Biochemist: The target is a response regulator from Bacteroidota, possibly just one domain of it.

Target sequence: MIKLLWIDDNLDHDLTEKRMALYMEDDIDPHFARDATEAYYRLREDAFDVVIVDLRLPPGPDDMWNEHRDNGVQKYGHVLLSIVKGEMNGHFQHLHATRFGVFTIEAVEENPGLFLPPINLPEANFKMKTHAYYEDAFLDFIRNLNGS

Starting minibinder: MKKIKIISDEEEIKPLAEKIVNKGILGPKEMKAYLNKNGYRFKSRRAKRLFIKEYLKLLKERQ

All structures and binding effects here are predictions from computer-built interfaces, not measurements.

What do the binder mutations P28G, N36H and F42M do?

Structural biologist: The modelled interface improves. In helix 2, Gly28 only grazes the target's Met20 and Tyr23, where proline packed, while His36 gains a hydrogen bond to target Asp26. The loop residue Met42 rests on target Met24, as phenylalanine did. Their shares can't be separated, but all three carry forward.

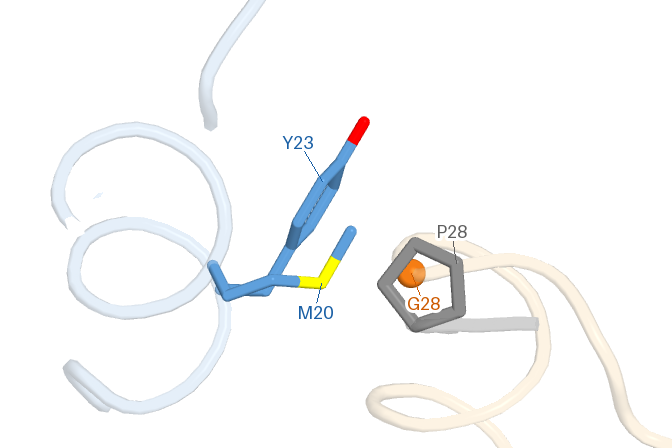
P28G beside target Met20 and Tyr23, with the old side chain gray, the new orange and target residues blue. The close-ups each come from a single predicted structure, whose polar contacts are dashed; a bond that most other predictions lack is treated as absent in the text.

Biochemist: What happens on adding L35A, R49A and K53E?

Structural biologist: This mutant is expected to be a weaker binder. The alanines give up Leu35's packing on target Met24 and Arg49's salt bridge from helix 3 to target Glu135, and either loss could matter. Neither residue at binder position 53 makes steady contact.

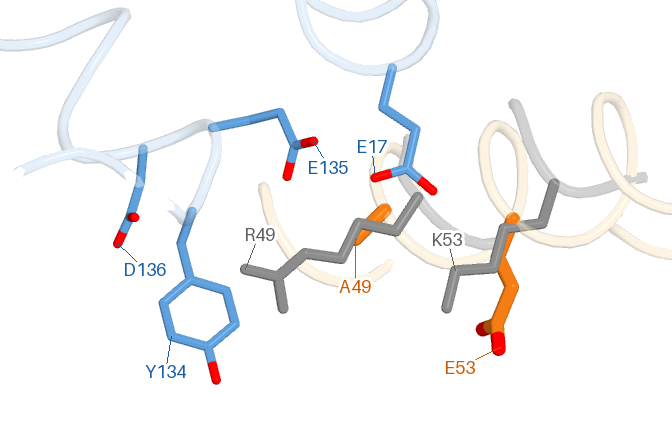
R49A and K53E with target Glu17, Tyr134, Glu135 and Asp136.

Biochemist: How about K29M with L56M?

Structural biologist: The modelled interface deteriorates. Met29 still packs on target Tyr23. In helix 3, however, Leu56 covered the target's Thr16, Glu17 and Met20, and methionine keeps only Thr16. That reduced packing may contribute, though the mutations aren't tested separately.

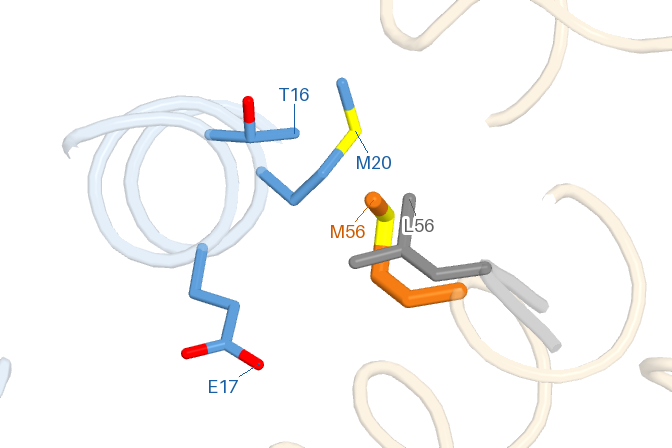
L56M with target Thr16, Glu17 and Met20.

Biochemist: And K29E, L35K, R41K and K48H together?

Structural biologist: A much weaker binder is expected, with no reliable placement on the target. In the best design so far, Lys29 packs on target Tyr23, Leu35 and Lys48 pack on target Met24, and Arg41 and Lys48 pair with target Asp26 and Glu25, respectively. Putting charge against Met24 or removing it beside Glu25 could hurt, but that is inference.

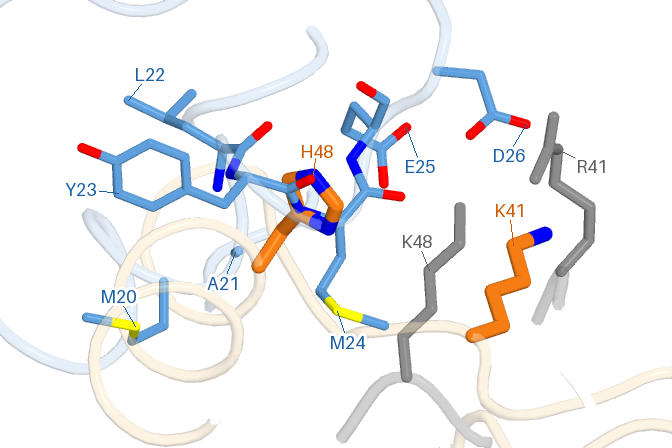
K48H and R41K laid onto the earlier design's pose, with target Met20 through Asp26.

Biochemist: What about K32L and R41E?

Structural biologist: The modelled interface deteriorates sharply, and the docking becomes uncertain. The binder's Lys32 packed on target Tyr23 and hydrogen-bonded to the backbone of target Glu25 and Ile28, bonds a leucine side chain cannot make. Glutamate in the binder's loop might also repel Asp26, Arg41's partner on the target.

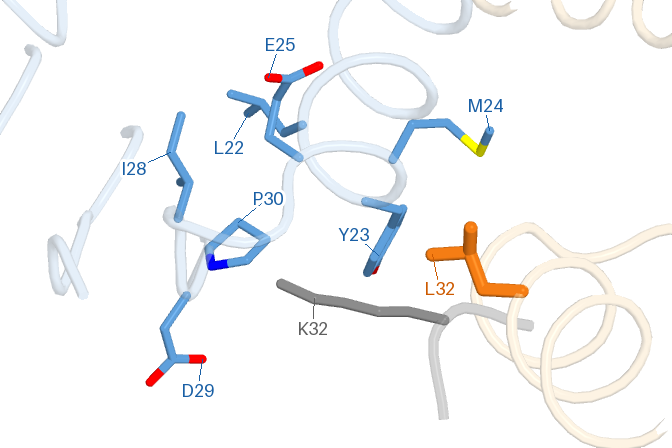
K32L with target Tyr23, Glu25, Ile28 and their neighbours.

Biochemist: How does the combination K32R, K53R and L56Y fare?

Structural biologist: It is expected to bind more weakly. Arg32 keeps the contacts with target Tyr23 and Ile28 but misses Glu25. Arg53 takes over the salt bridge to target Glu135 from Arg49. Tyr56 retains target Thr16 and Glu17 but loses Met20, perhaps because its ring fits poorly.

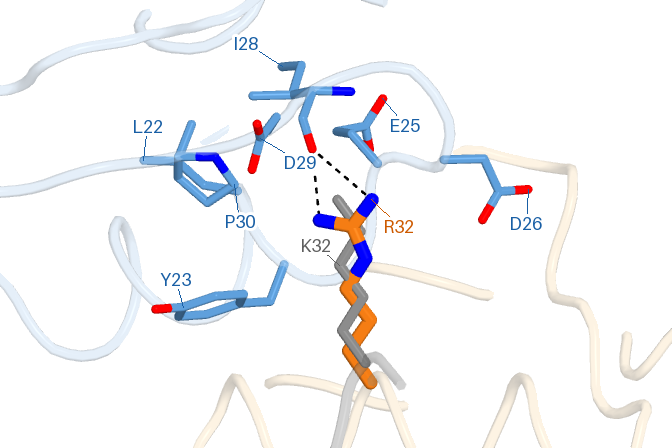
K32R with target Tyr23, Glu25, Asp26 and Ile28.

Biochemist: Suppose the mutations are K29V, Y55R and L56F?

Structural biologist: Expect a far weaker binder, for which no dependable pose emerges. Previously Lys29 lay on target Tyr23, Tyr55 brushed target Met20, and Leu56 covered target Thr16, Glu17 and Met20. A charge and a bulky ring beside that methionine might be unwelcome, but there are no new contacts to judge by.

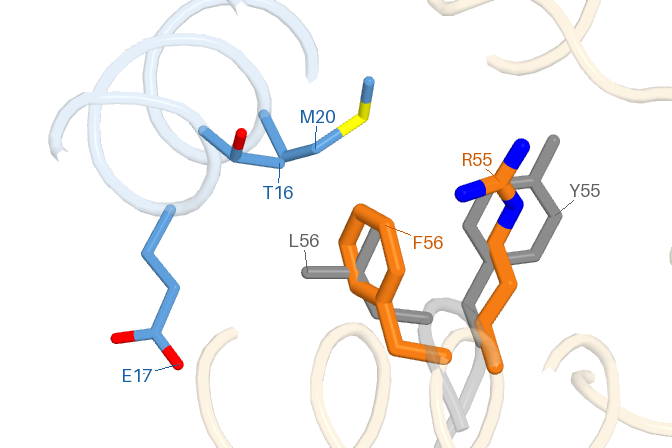
L56F and Y55R laid onto the earlier design's pose, with target Thr16, Glu17 and Met20.

Biochemist: What does K32R do alone?

Structural biologist: The modelled interface improves, making this the best design so far. Like lysine, arginine packs on target Tyr23 and bonds to the backbone of target Glu25 and Ile28. The partners don't explain the gain, though arginine's broad tip may offer better hydrogen-bond geometry. The earlier setback with K32R probably came from its companions.

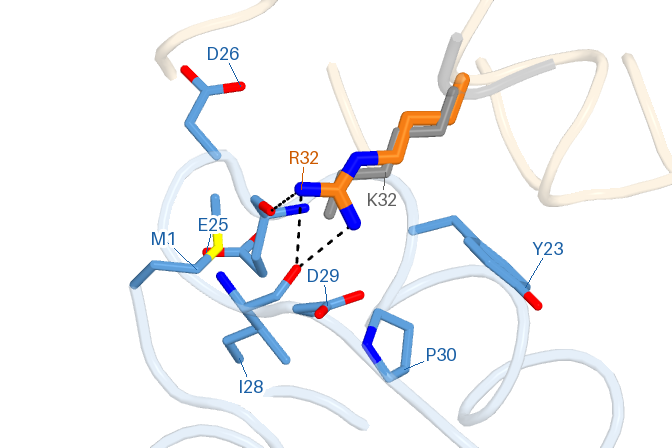
K32R with target Tyr23, Glu25, Ile28 and nearby residues.

Biochemist: Building on that, what about I52V and L56V?

Structural biologist: A stronger binder is expected, and both valines stay. Binder position 52 keeps target Met20 and Met24 while trading Ala21 for Glu17, and Val56 keeps all of leucine's partners. The gain comes despite Arg49 losing its bridge to target Glu135. Compact side chains may let helix 3 sit more snugly against the target's helix.

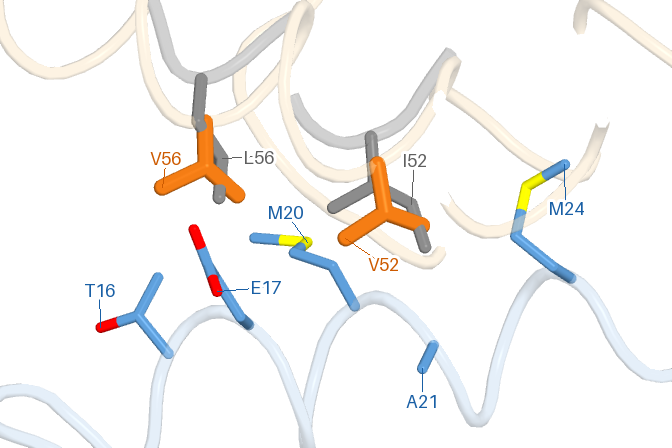
I52V and L56V with target Thr16, Glu17, Met20, Ala21 and Met24.

Biochemist: What comes of L26G, L35F, R49K and V56I?

Structural biologist: The modelled interface deteriorates markedly, although little changes in the contacts. Phe35 still meets target Met24, Lys49 preserves arginine's bridge to target Asp136, and Ile56 keeps valine's partners. The loop residue Gly26 loses leucine's faint touch on target Met20, and Val52 leaves target Glu17. None of this clearly accounts for so large a drop.

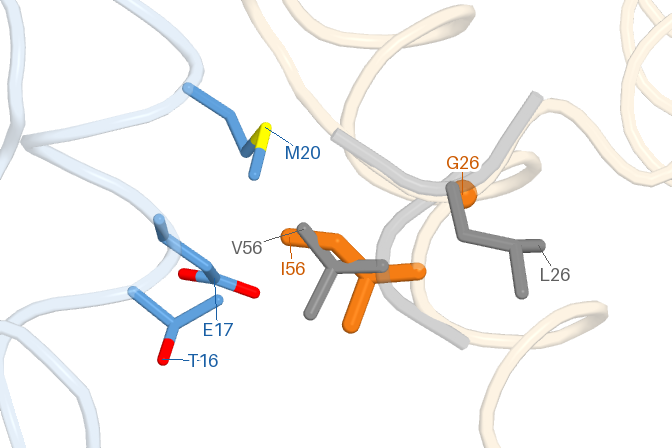
V56I and L26G with target Thr16, Glu17 and Met20.

Biochemist: And G28M by itself?

Structural biologist: That mutant is expected to be a much weaker binder. Where glycine hardly touched, methionine packs on the target's Thr16, Arg19, Met20 and Tyr23. The binder's Met31 also gains target Met20, while Val56 loses target Glu17. Extra contact isn't necessarily better, and bulk here may wedge the surfaces out of their preferred fit.

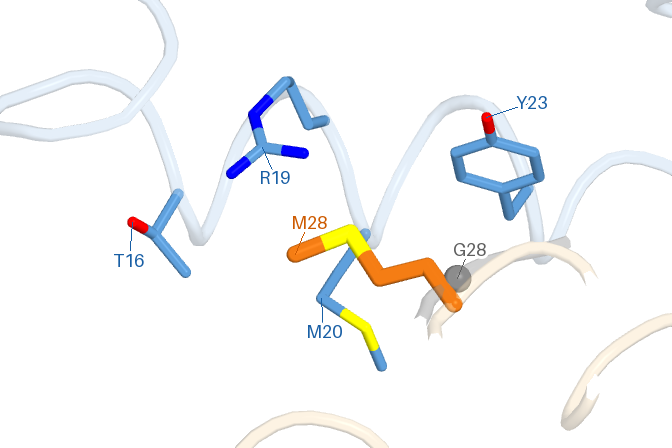
G28M with target Thr16, Arg19, Met20 and Tyr23.

Biochemist: What does K29P do?

Structural biologist: The modelled interface is essentially unchanged, so the mutation isn't kept. Proline packs on target Tyr23 just as lysine did, suggesting that this contact needs a hydrocarbon surface more than a charge.

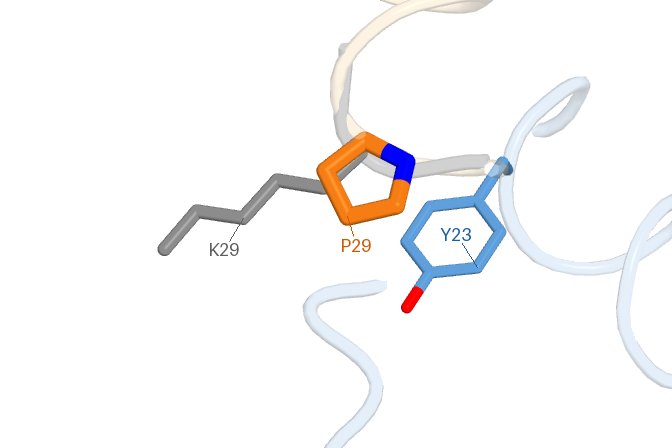
K29P with target Tyr23.

Biochemist: How about G28A paired with R49H?

Structural biologist: The modelled interface deteriorates greatly. Ala28 packs on target Met20 and Tyr23, which glycine merely skimmed. His49 swaps arginine's salt bridge with target Asp136 for packing and a hydrogen bond at Glu135. Even a methyl group may crowd binder position 28, but the lost charge could equally be responsible.

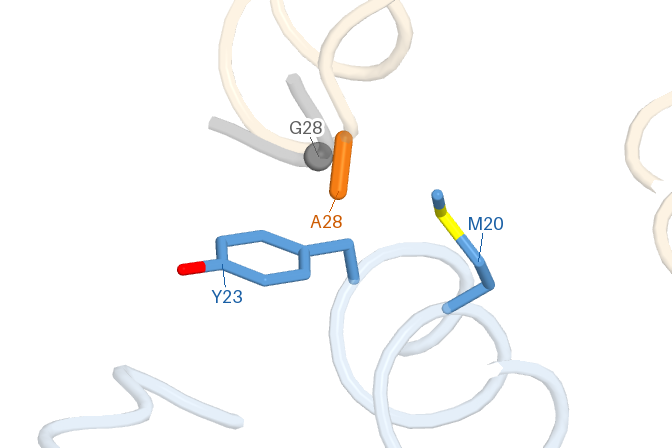
G28A with target Met20 and Tyr23.

Biochemist: What is the effect of R32S, V52I and V56A?

Structural biologist: Binding is expected to be far weaker. Ser32 still packs on target Tyr23 and bonds to its backbone instead of those of Glu25 and Ile28. Ile52 adds target Ala21, but Ala56 keeps only Glu17, and Leu35 loses target Met24. Thinner packing over the target's methionines is a plausible cause.

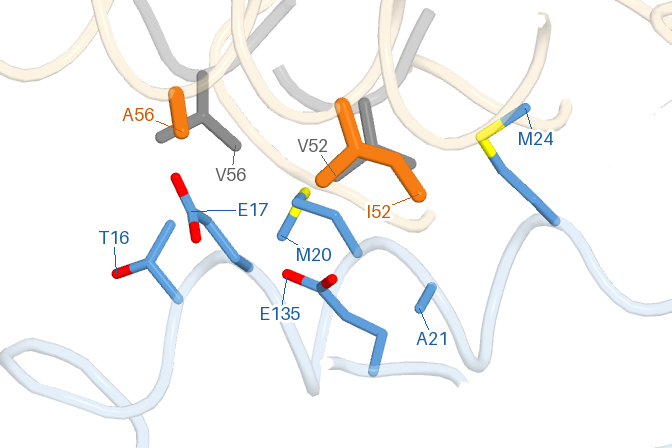
V52I and V56A with target Thr16, Glu17, Met20, Ala21 and Met24.

Biochemist: And R41K, R49H and V56W?

Structural biologist: Here the modelled interface deteriorates substantially. Lys41 maintains the bridge to target Asp26, while His49 again replaces the Asp136 bridge with a hydrogen bond to target Glu135. Trp56, like tyrosine earlier, reaches target Thr16 and Glu17 but misses Met20. Both changes in helix 3 are suspects.

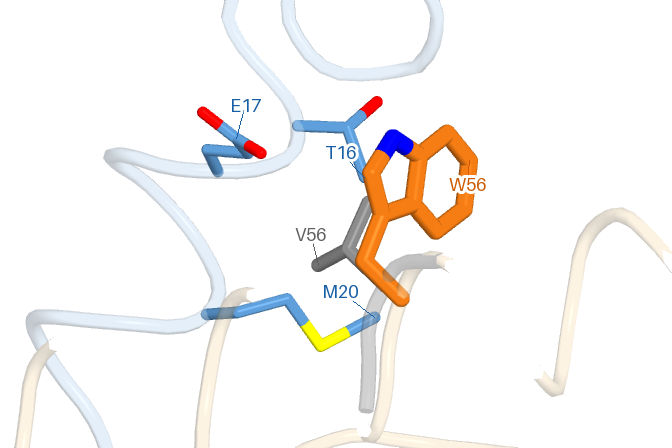
V56W with target Thr16, Glu17 and Met20.

Biochemist: What happens with M1S, K2P, K29P and R32Q?

Structural biologist: This is expected to be a stronger binder and becomes the best design so far. Binder positions 1 and 2 have no lasting target contact before or after, and Pro29 keeps the packing on target Tyr23. Gln32 packs there too, bonding to Tyr23's backbone in place of arginine's bonds to Glu25 and Ile28. A positive charge thus seems dispensable there, though no single mutation can be credited.

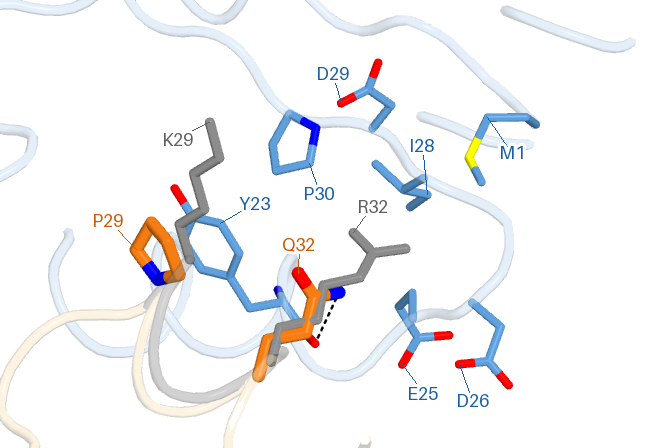
R32Q and K29P with target Tyr23, Glu25, Ile28 and nearby residues.

Biochemist: From there, what about R41M and V52A?

Structural biologist: The modelled interface deteriorates severely, leaving no trustworthy docking. Methionine cannot form Arg41's salt bridge with target Asp26. Alanine may be too small to replace Val52, which in the best design so far packs on the target's Glu17, Met20, Ala21 and Met24.

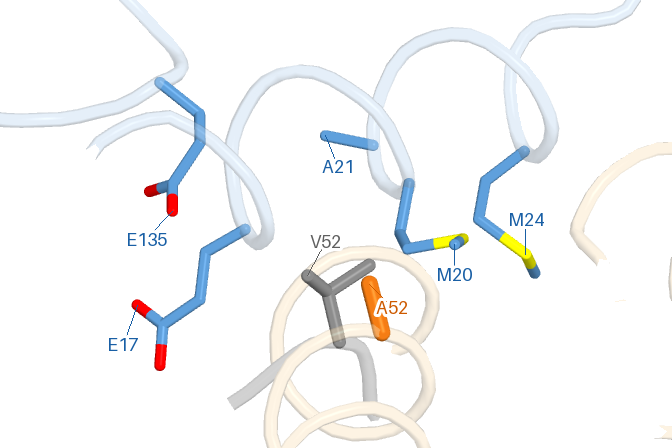
V52A with target Glu17, Met20, Ala21, Met24 and Glu135.

Biochemist: How does F51M fare?

Structural biologist: A weaker binder is expected. Methionine still packs on target Met24 from helix 3, but the neighbouring Val52 loses that contact. Phenylalanine's rigid ring may organize the pocket around Met24 better than a flexible chain does.

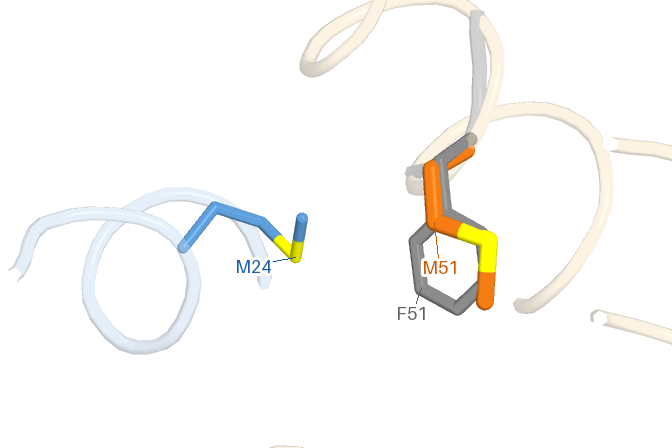
F51M with target Met24.

Biochemist: And R45S?

Structural biologist: The modelled interface holds about level, and arginine stays. From helix 3, Arg45 packs on target Asp136 and pairs with Asp140, but also lies near the target's positive Arg143. Serine only brushes Asp136, so the lost attraction and relieved repulsion may cancel.

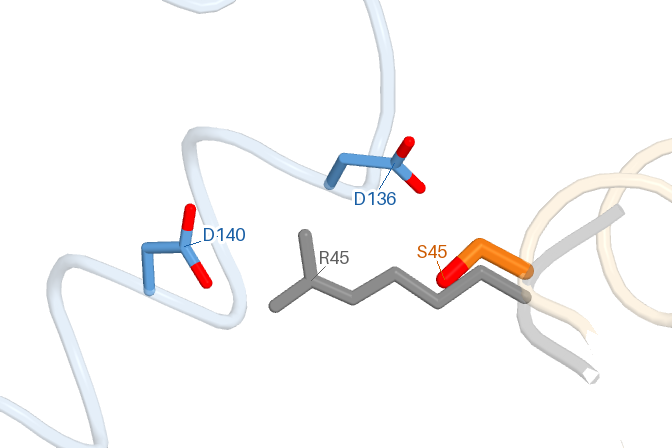
R45S with target Asp136 and Asp140.

Biochemist: Which design comes out best overall?

Structural biologist: The one carrying M1S, K2P, P28G, K29P, K32Q, N36H, F42M, I52V and L56V. It has a confidently modelled interface and is expected to be a much stronger binder than the starting design.

Final sequence: SPKIKIISDEEEIKPLAEKIVNKGILGGPEMQAYLHKNGYRMKSRRAKRLFVKEYVKLLKERQ

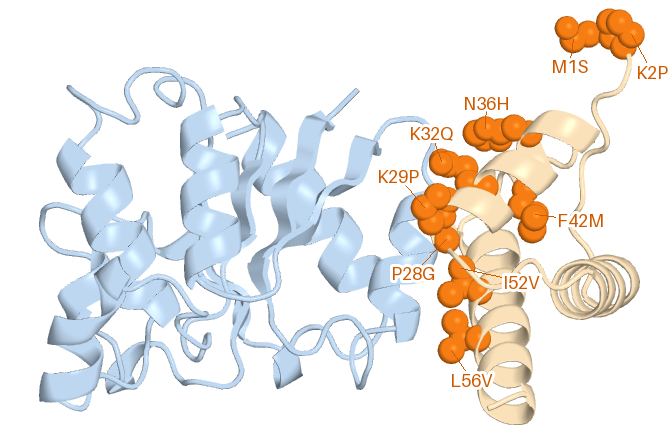
The final complex, with the target pale blue, the binder pale orange and side chains that differ from the start as orange spheres.

Biochemist: So what does this target want from a binder?

Structural biologist: The predictions favor a close hydrophobic fit around its Met20 and Met24. The binder's Met31, Leu35, Met42 and Phe51 surround Met24, Tyr55 meets Met20, and valines at 52 and 56 lie along that same target helix. Beside target Tyr23, they favor glycine at binder position 28, lysine or proline at 29, and a long hydrogen-bond donor such as glutamine or arginine at 32.

They also favor positive side chains facing the target's acids: binder Arg41 with Asp26, Lys48 with Glu25, and Arg49 with Asp136. Those positions only changed in combinations, so their individual worth is less certain, while Arg45 appears optional.

The clearest things to avoid are bulk at binder position 28 and replacing Phe51's ring with methionine. Aromatics at 56, and alanine at 35, 52 or 56, also appear only in mutants predicted to bind more weakly.